Reading a Nanobody Interface on an Aldehyde-Activating Protein

The surface to be covered on the target, an aldehyde-activating protein from unclassified Rhizobacter, is largely greasy and aromatic. One patch is built from the target's L29, W37, Y39, L64 and W78, and a second from its F109, W115 and F117. Around them lie charged residues, notably D61, K84, R88 and K116, and loops with exposed backbone, at 26 to 28, 59 to 63 and 111 to 113.

The target sequence is: MHQGSCHCGAVRLTLPSTPEVATDCNCSLCRRIGGPWVYFEFGTVTIEGHPGSTEAYVQGDKTLRTIRCRHCGCVTHWEPIDVKAGARHGVHLGNFDPRLIASVRVRKFDGADTWKFLDE

The binder is a nanobody, a single antibody domain that makes most of its contacts through three loops, CDR1, CDR2 and CDR3. Residues are numbered sequentially along each chain.

The starting binder sequence is: QVQLQESGGGLVQAGGSLRLTCALSERSYNLLAVGWFRQPPGKEREFVASLMVFDVGGHYTDSVKGRFTISRDNAENTLYLQMNSLKTEDTAVYYCAARDLDSTSGRGGADYWGQGTQVTVSS

Computed backbone of the complex, before any changes:
């Protein structure tokens, strides 16, 4: 069971399984907040301290919101604004032990120029 | 699965403008990116513009920067490509395209494609 948190501990995440693949995106937001991201079916990641200790940011195509700890500022996850069947949410692996990131295959996506996964 | 439907293509004189529209299905929140590609006559399909899920603005291939604007209507789940100062080399079939969050295809292109709409720019 993989557990992570924001730096101050107010927002805590428990993954439902070991991720095998993560996405490292080069969009303007992601290059500022980092990554990589892993995706799970909405509701399967246990997130303590949300929404009580968090704030949201909506940008881009405005279908998702990124969530950060309002105390320490760490981005912990993103979620859909309108939850429908098959919706997922993303978890920012920077909030987990670095050994987890080292154990997953990170796919670099070039959304800005080529729409290709660069390490493939 | 995501369904994409383009409209708005046609014949336009060089220097003119055209606005392409793409209706997206309700699964759009499972997308990493949405965008436009084009296939000029006798050439391979090429990237034109995209909106990535978190990006502040659009990304554009160099030949269209400053002339084309990609945008999205939040309420209508609709993607647009505003094409200004059109040139004859912009003549192509334009495709709306999308990339799934968990795509397994690996290499370039998109996971979902529209049927395409013809844009013809006459001199």
């Amino acid at each position: 069971m993989h557990q992570g948190s924001c730096h101050c501990g107010a927002v805590r995440l428990t993954l439902p399984s070991t991720p095998e693949v993560a996405t490292d995106c080069n969009c303007s937001l992601c290059r500022r907040i980092g990554g990589p991201w892993v995706y799970f079916e909405f509701g399967t990641v246990t997130i303590e301290g949300h929404p009580g200790s968090t704030e949201a940011y909506v940008q881009g195509d405005k279908t998702l919101r990124t969530i950060r700890c309002r105390h320490c500022g760490c981005v912990t996850h993103w979620e859909p604004i309108d939850v429908k069947a098959g919706a997922r949410h993303g978890v920012h692996l920077g909030n987990f032990d670095p050994r987890l990131i080292a154990s997953v295959r990170v796919r670099k996506f070039d959304g800005a120029d080529t729409w290709k996964f660069l390490d493939e | 699965q995501v369904q994409l439907q383009e409209s708005g293509g046609g014949l336009v004189q060089a220097g003119g403008s055209l606005r392409l529209t793409c209706a997206l299905s309700e699964r759009s929140y499972n997308l990493l990116a949405v965008g436009w590609f084009r296939q000029p006559p006798g050439k391979e399909r090429e990237f034109v513009a995209s909106l990535m899920v978190f990006d502040v603005g659009g990304h554009y291939t160099d030949s269209v920067k400053g002339r084309f604007t990609i945008s999205r209507d939040n309420a209508e789940n609709t993607l647009y490509l505003q094409m200004n100062s059109l040139k004859t080399e912009d003549t192509a079939v334009y495709y709306c395209a999308a990339r799934d969050l968990d795509s397994t295809s690996g290499r370039g292109g998109a996971d979902y494609w529209g049927q395409g709409t013809q844009v013809t720019v006459s001199s």

In this starting design, F54 in CDR2 and L101 in CDR3 fill the first patch, while R99 in CDR3 lies on the second. D55 in CDR2 hydrogen-bonds to the target's S28, and D100 and D102 in CDR3 pair with its R88. Each design below carries two mutations and is compared with the template, meaning the best design so far. Structures and outcomes alike come from computational models, and no experiment has tested them.

1. The first design combines V34M in CDR1 with G108W in CDR3, and the pair is computed to be favorable. Residue 34 hardly meets the target's W115 either before or after. At 108, glycine only grazes the target's W115 and K116, whereas W108 lies against K116. Probably the large side chain supplies surface that glycine lacks, although D100 loses its salt bridge with the target's R88. Both mutations enter the template.

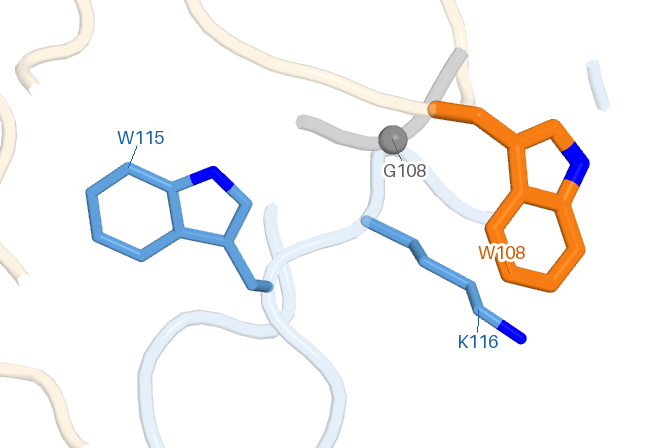
Close-up of G108W, with the old side chain in gray, the new one in orange and the target's W115 and K116 in blue. Throughout, dashed lines are the polar contacts of just the one model drawn; the discussion ignores those that don't recur across predictions.

2. F54N in CDR2 is joined by R107M in CDR3, and the predicted effect is negative. In the template, F54 nestles among the target's C27, L29, L64, T66 and W78. N54 keeps only L64, though its backbone hydrogen-bonds to Q59 and D61. M107 removes a positive charge from near the target's K116 and still rests on that residue. A likely reason for the loss is that polar asparagine suits a greasy patch poorly, but the pair does not isolate it. The template stays.

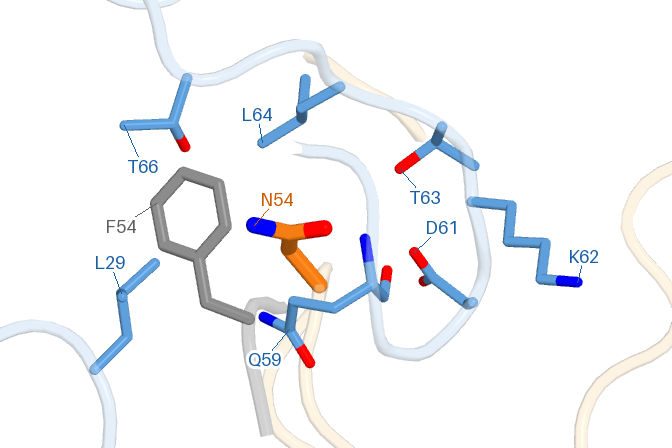
Close-up of F54N beside the target's L29, Q59, L64 and T66.

3. Next come A33P in CDR1 and S50R in CDR2, together computed to be strongly unfavorable. A33 sits against the target's F109 and W115; S50 touches W115 and hydrogen-bonds to the backbone of G111. With both replaced, the model finds no placement it trusts, so there are no new contacts to read. One plausible problem is bulk and charge at 50, where a small side chain fits closely. The template is unchanged.

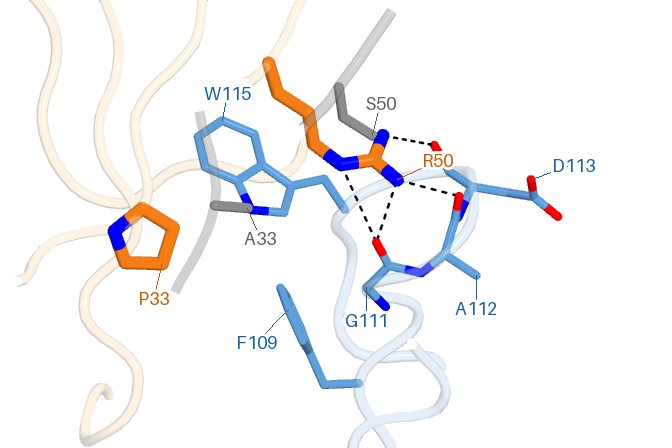
Close-up of S50R and A33P near the target's F109, G111 and W115.

4. Two glycines are replaced, by G35D in CDR1 and G106N in CDR3, and the predicted effect is strongly negative. G35 lies at the edge of the target's W115, and G106 just reaches its E120. Neither makes much contact, yet the docked arrangement is no longer predicted reliably. Perhaps there is little room for a side chain at one or both sites. The design is dropped.

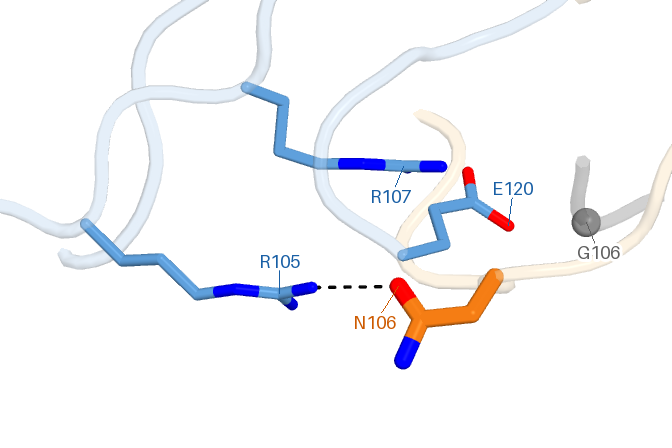
Close-up of G106N near the target's R105, R107 and E120.

5. S28Y in CDR1 and F54L in CDR2 arrive together, and this design is computed to be strongly favorable. S28 has no steady contact with the target, while Y28 hydrogen-bonds to D61 and T63 and lies against T63. L54 gives up the target's C27 and T66 but keeps L29, L64 and W78, gains W37, and adds a backbone hydrogen bond to Q59. The new tyrosine contacts probably help, since they start from nothing; the share owed to leucine is unknown. Both mutations become part of the template.

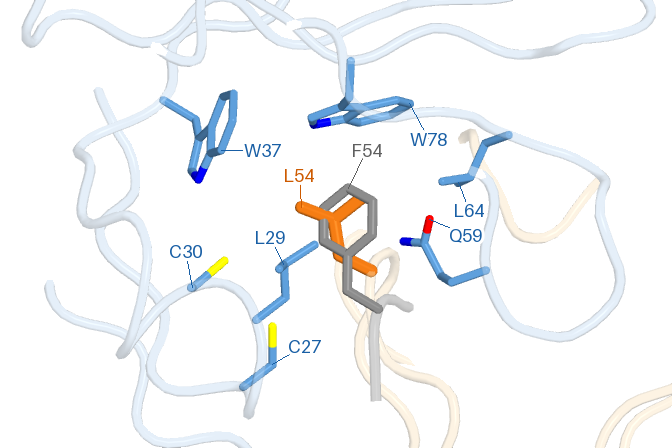
Close-up of F54L among the target's L29, W37, L64 and W78.

6. L32M in CDR1 and V53L in CDR2 swap one greasy side chain for another, and the predicted effect is negative. M32 keeps all the contacts of L32, with the target's T23, F109 and F117. L53 holds on to W78 and adds L64. Elsewhere, L54 loses the target's L29, and R99 loses a hydrogen bond to the backbone of W115. Those losses may matter, but the contacts do not settle the question. The template is retained.

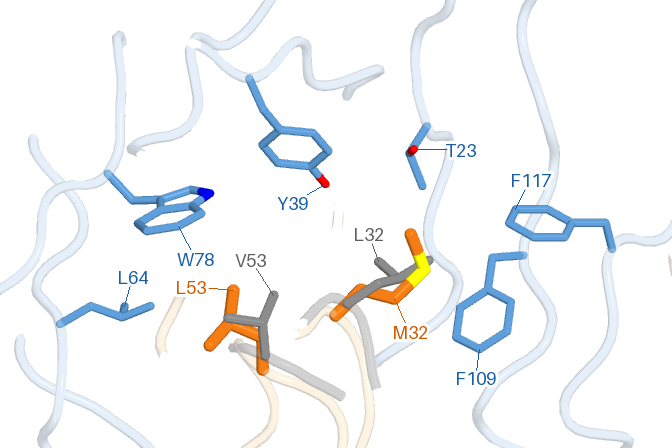
Close-up of L32M and V53L near the target's T23, L64, W78 and F109.

7. V53T in CDR2 is paired with L101E in CDR3, and the design is computed to be strongly unfavorable. V53 rests on the target's W78, and L101 on its Y39, W78 and R88. After the change the model cannot place the binder with confidence. Glutamate might be drawn to the positive R88, but it would also bring charge to two aromatic rings, which is a plausible cost. The earlier template stands.

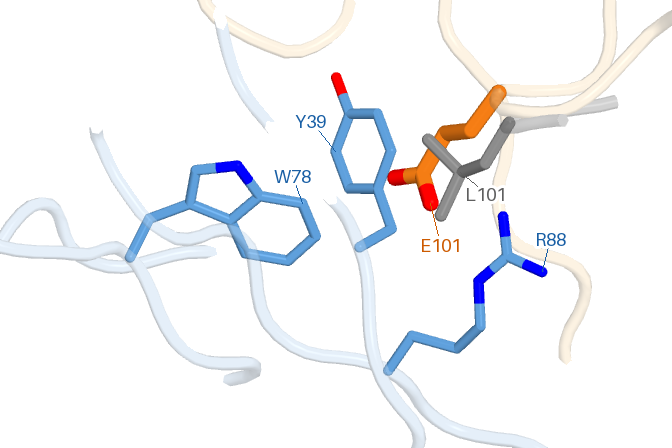
Close-up of L101E beside the target's Y39, W78 and R88.

8. L54G in CDR2 and L101W in CDR3 change both side chains that fill the first greasy patch, and the predicted effect is strongly negative. L54 covers the target's L29, W37, L64 and W78, while L101 covers Y39, W78 and R88. No dependable complex is predicted for the new pair. Glycine leaves the first site without a side chain, which probably hurts, though tryptophan at 101 may share the blame. Nothing is carried forward.

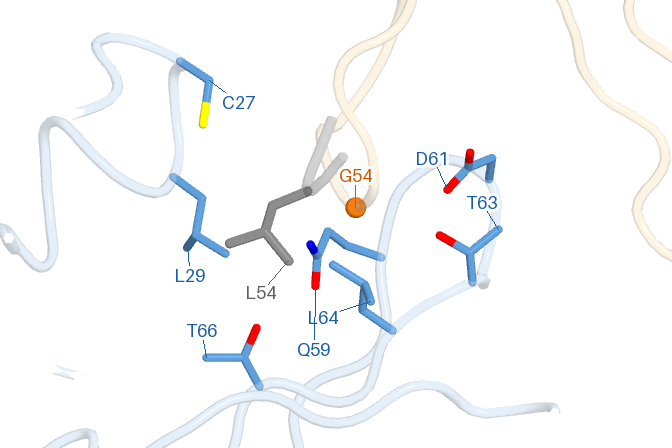
Close-up of L54G near the target's L29, L64 and T66.

9. L32S in CDR1 comes with V56L in CDR2, and the pair is computed to be strongly unfavorable. L32 packs against the target's T23, F109 and F117; S32 has no lasting contact. L56 still meets Q59 but loses G60. The binder's N30, V53 and D55 pick up contacts with A87, L64 and C27 in turn, without rescuing the design. The likeliest reason is the greasy contact lost at 32. The template does not change.

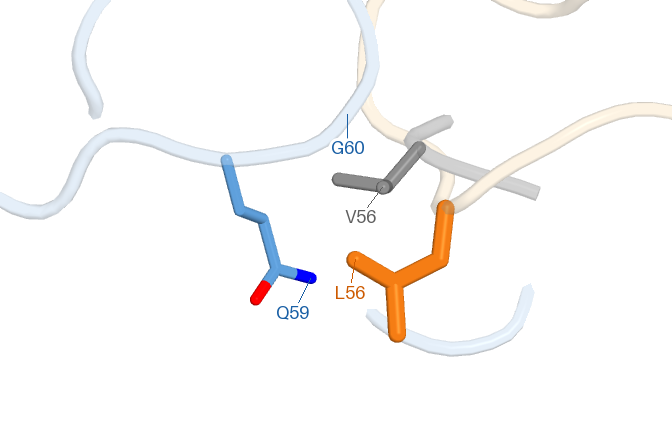
Close-up of V56L beside the target's Q59 and G60.

10. Both mutations now fall in CDR3, L101Y and R107L, and the predicted effect is strongly negative. L101 sits on the target's Y39, W78 and R88. The binder's R107 pairs backbone to backbone with the target's F117 and lies against E120. The model loses its confident placement. Leucine 107 cannot offer E120 a positive charge, and tyrosine may be too large at 101; either could contribute. The template survives.

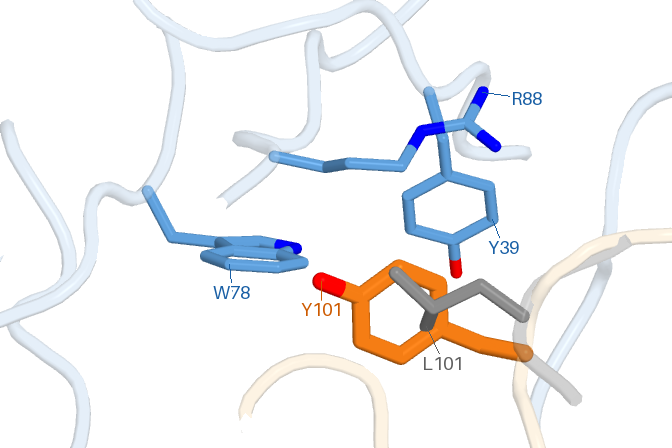
Close-up of L101Y beside the target's Y39, W78 and R88.

11. V53N in CDR2 and D102Q in CDR3 are both polar replacements, and together they are computed to be favorable. N53 trades the target's W78 for L64. D102 has a salt bridge with the target's R88; Q102 has a hydrogen bond to R88 instead and also lies on Y39. Nearby, D55 regains C27 and its hydrogen bonds to S28. Q102 probably suits the site because it can still bond to R88 while covering an aromatic ring. Both mutations join the template.

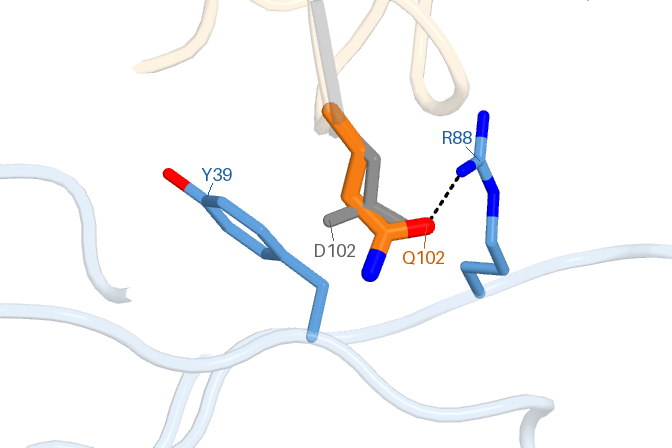
Close-up of D102Q with the target's Y39 and R88.

12. N30R and G35Y alter CDR1 twice, and the predicted effect is strongly negative. The side chain of N30 hydrogen-bonds to the backbone of the target's G86 and R88, and its own backbone also bonds to R88. G35 has only slight contact with W115. No trustworthy complex results. Arginine 30 would put a positive charge near the target's R88, a likely source of repulsion, while Y35 adds bulk. The template remains.

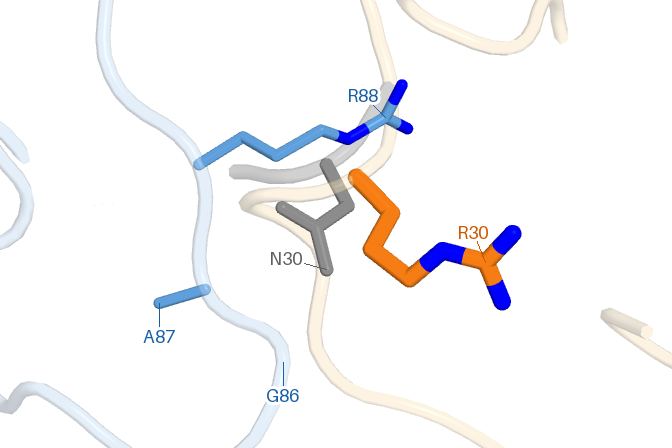
Close-up of N30R laid onto the earlier design's pose, near the target's G86, A87 and R88.

13. L54F in CDR2 restores the starting residue, alongside G106W in CDR3, and the design is computed to be strongly unfavorable. F54 reaches the target's C27, L29, C30, L64, T66 and W78, giving up W37. W106 lies across R105, R107, F117 and E120. Contacts are added at both sites, yet D55 loses C27 and its bonds to S28. That loss may count, but the contacts do not fully explain so large a drop. The template is kept.

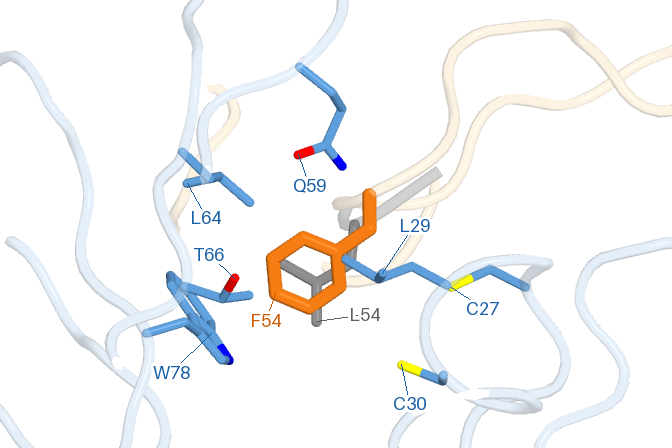
Close-up of L54F among the target's C27, L29, L64 and W78.

14. Y29S in CDR1 is combined with W108G in CDR3, which reverses an earlier mutation, and the predicted effect is negative. Y29 lies on the target's P80 and A87, which S29 scarcely reaches. W108 covers K116, while G108 only brushes W115. The binder's R27 gains a salt bridge with the target's D82. Losing two large side chains is the probable cost, with no way to divide it between them. The template holds.

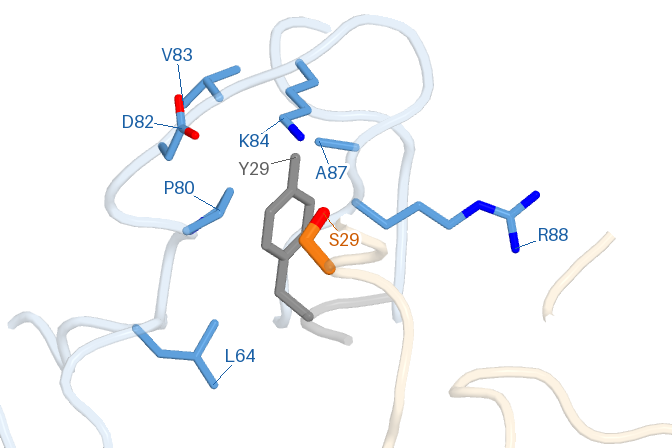
Close-up of Y29S near the target's P80, K84 and A87.

15. L32P in CDR1 and D55E in CDR2 are computed to be strongly unfavorable together. L32 sits on the target's T23 and F109. D55 touches C27 and hydrogen-bonds to both the backbone and the side chain of S28. Glutamate keeps the negative charge but is longer, so it may not fit the same close site; proline may also disturb the loop. The model no longer commits to one arrangement. The template is not replaced.

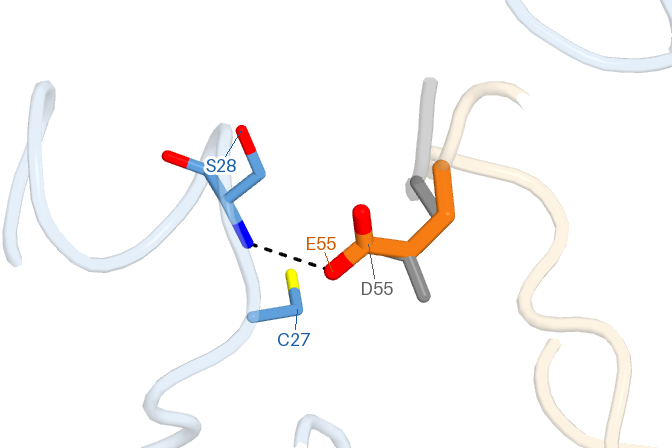
Close-up of D55E beside the target's C27 and S28.

16. D55N in CDR2 and D100A in CDR3 each remove a negative charge, and the predicted effect is strongly negative. D55 makes the bonds to the target's S28 just described, and D100 forms a salt bridge with R88. Alanine cannot make that salt bridge, and asparagine is similar in size to aspartate but uncharged. Lost charge is therefore a reasonable explanation, though not one that separates the two sites. The template again stays.

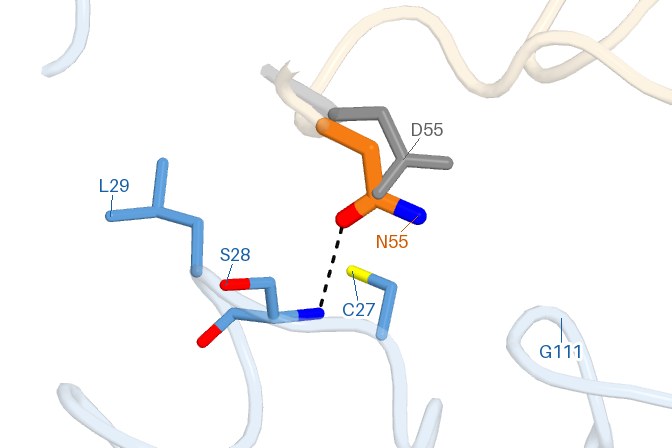
Close-up of D55N near the target's C27, S28 and G111.

The best design overall is the one formed in paragraph 11, computed to be far better than the start. It carries S28Y, V34M, V53N, F54L, D102Q and G108W.

The final binder sequence is: QVQLQESGGGLVQAGGSLRLTCALSERYYNLLAMGWFRQPPGKEREFVASLMNLDVGGHYTDSVKGRFTISRDNAENTLYLQMNSLKTEDTAVYYCAARDLQSTSGRWGADYWGQGTQVTVSS

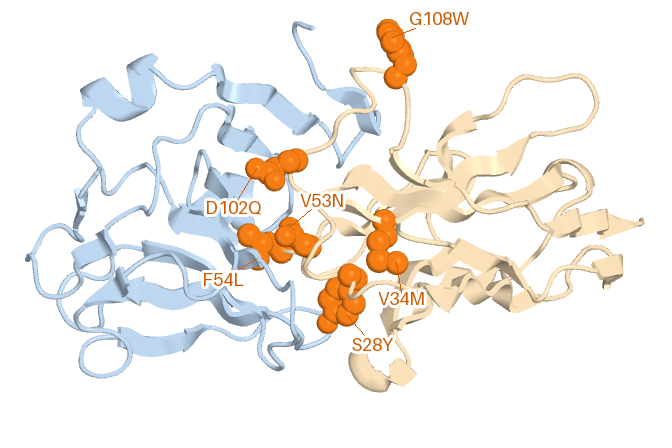
The whole final complex, with the target in pale blue, the binder in pale orange and the side chains that differ from the start as orange spheres.

What does this target want from a binder? The predictions favor a greasy core of medium size. Position 101 keeps leucine, since glutamate, tryptophan and tyrosine all appear in strongly unfavorable pairs. Position 54 favors a greasy side chain over asparagine or glycine; leucine belongs to the best design, but its advantage over phenylalanine is never isolated. Leucine at 32 also looks worth keeping, to cover the target's T23 and F109.

Around that core, polar groups need to match their partners. Aspartate at 55 serves the target's S28, and neither glutamate nor asparagine succeeds in the pairs tried. For the target's R88, the predictions favor D100 with glutamine at 102, and asparagine rather than arginine at 30. Tyrosine at 28 and 29 and tryptophan at 108 add useful surface at the rim, as far as paired mutations can show.

Small residues deserve caution. Glycine at 35 and 106, alanine at 33 and serine at 50 are each replaced only in losing designs, so added bulk or charge there is best avoided. Position 53 is harder to read: asparagine appears in a favorable pair, threonine and leucine in unfavorable ones. Because every design changes two residues, these lessons are guides for the next single-mutation comparison, not settled rules.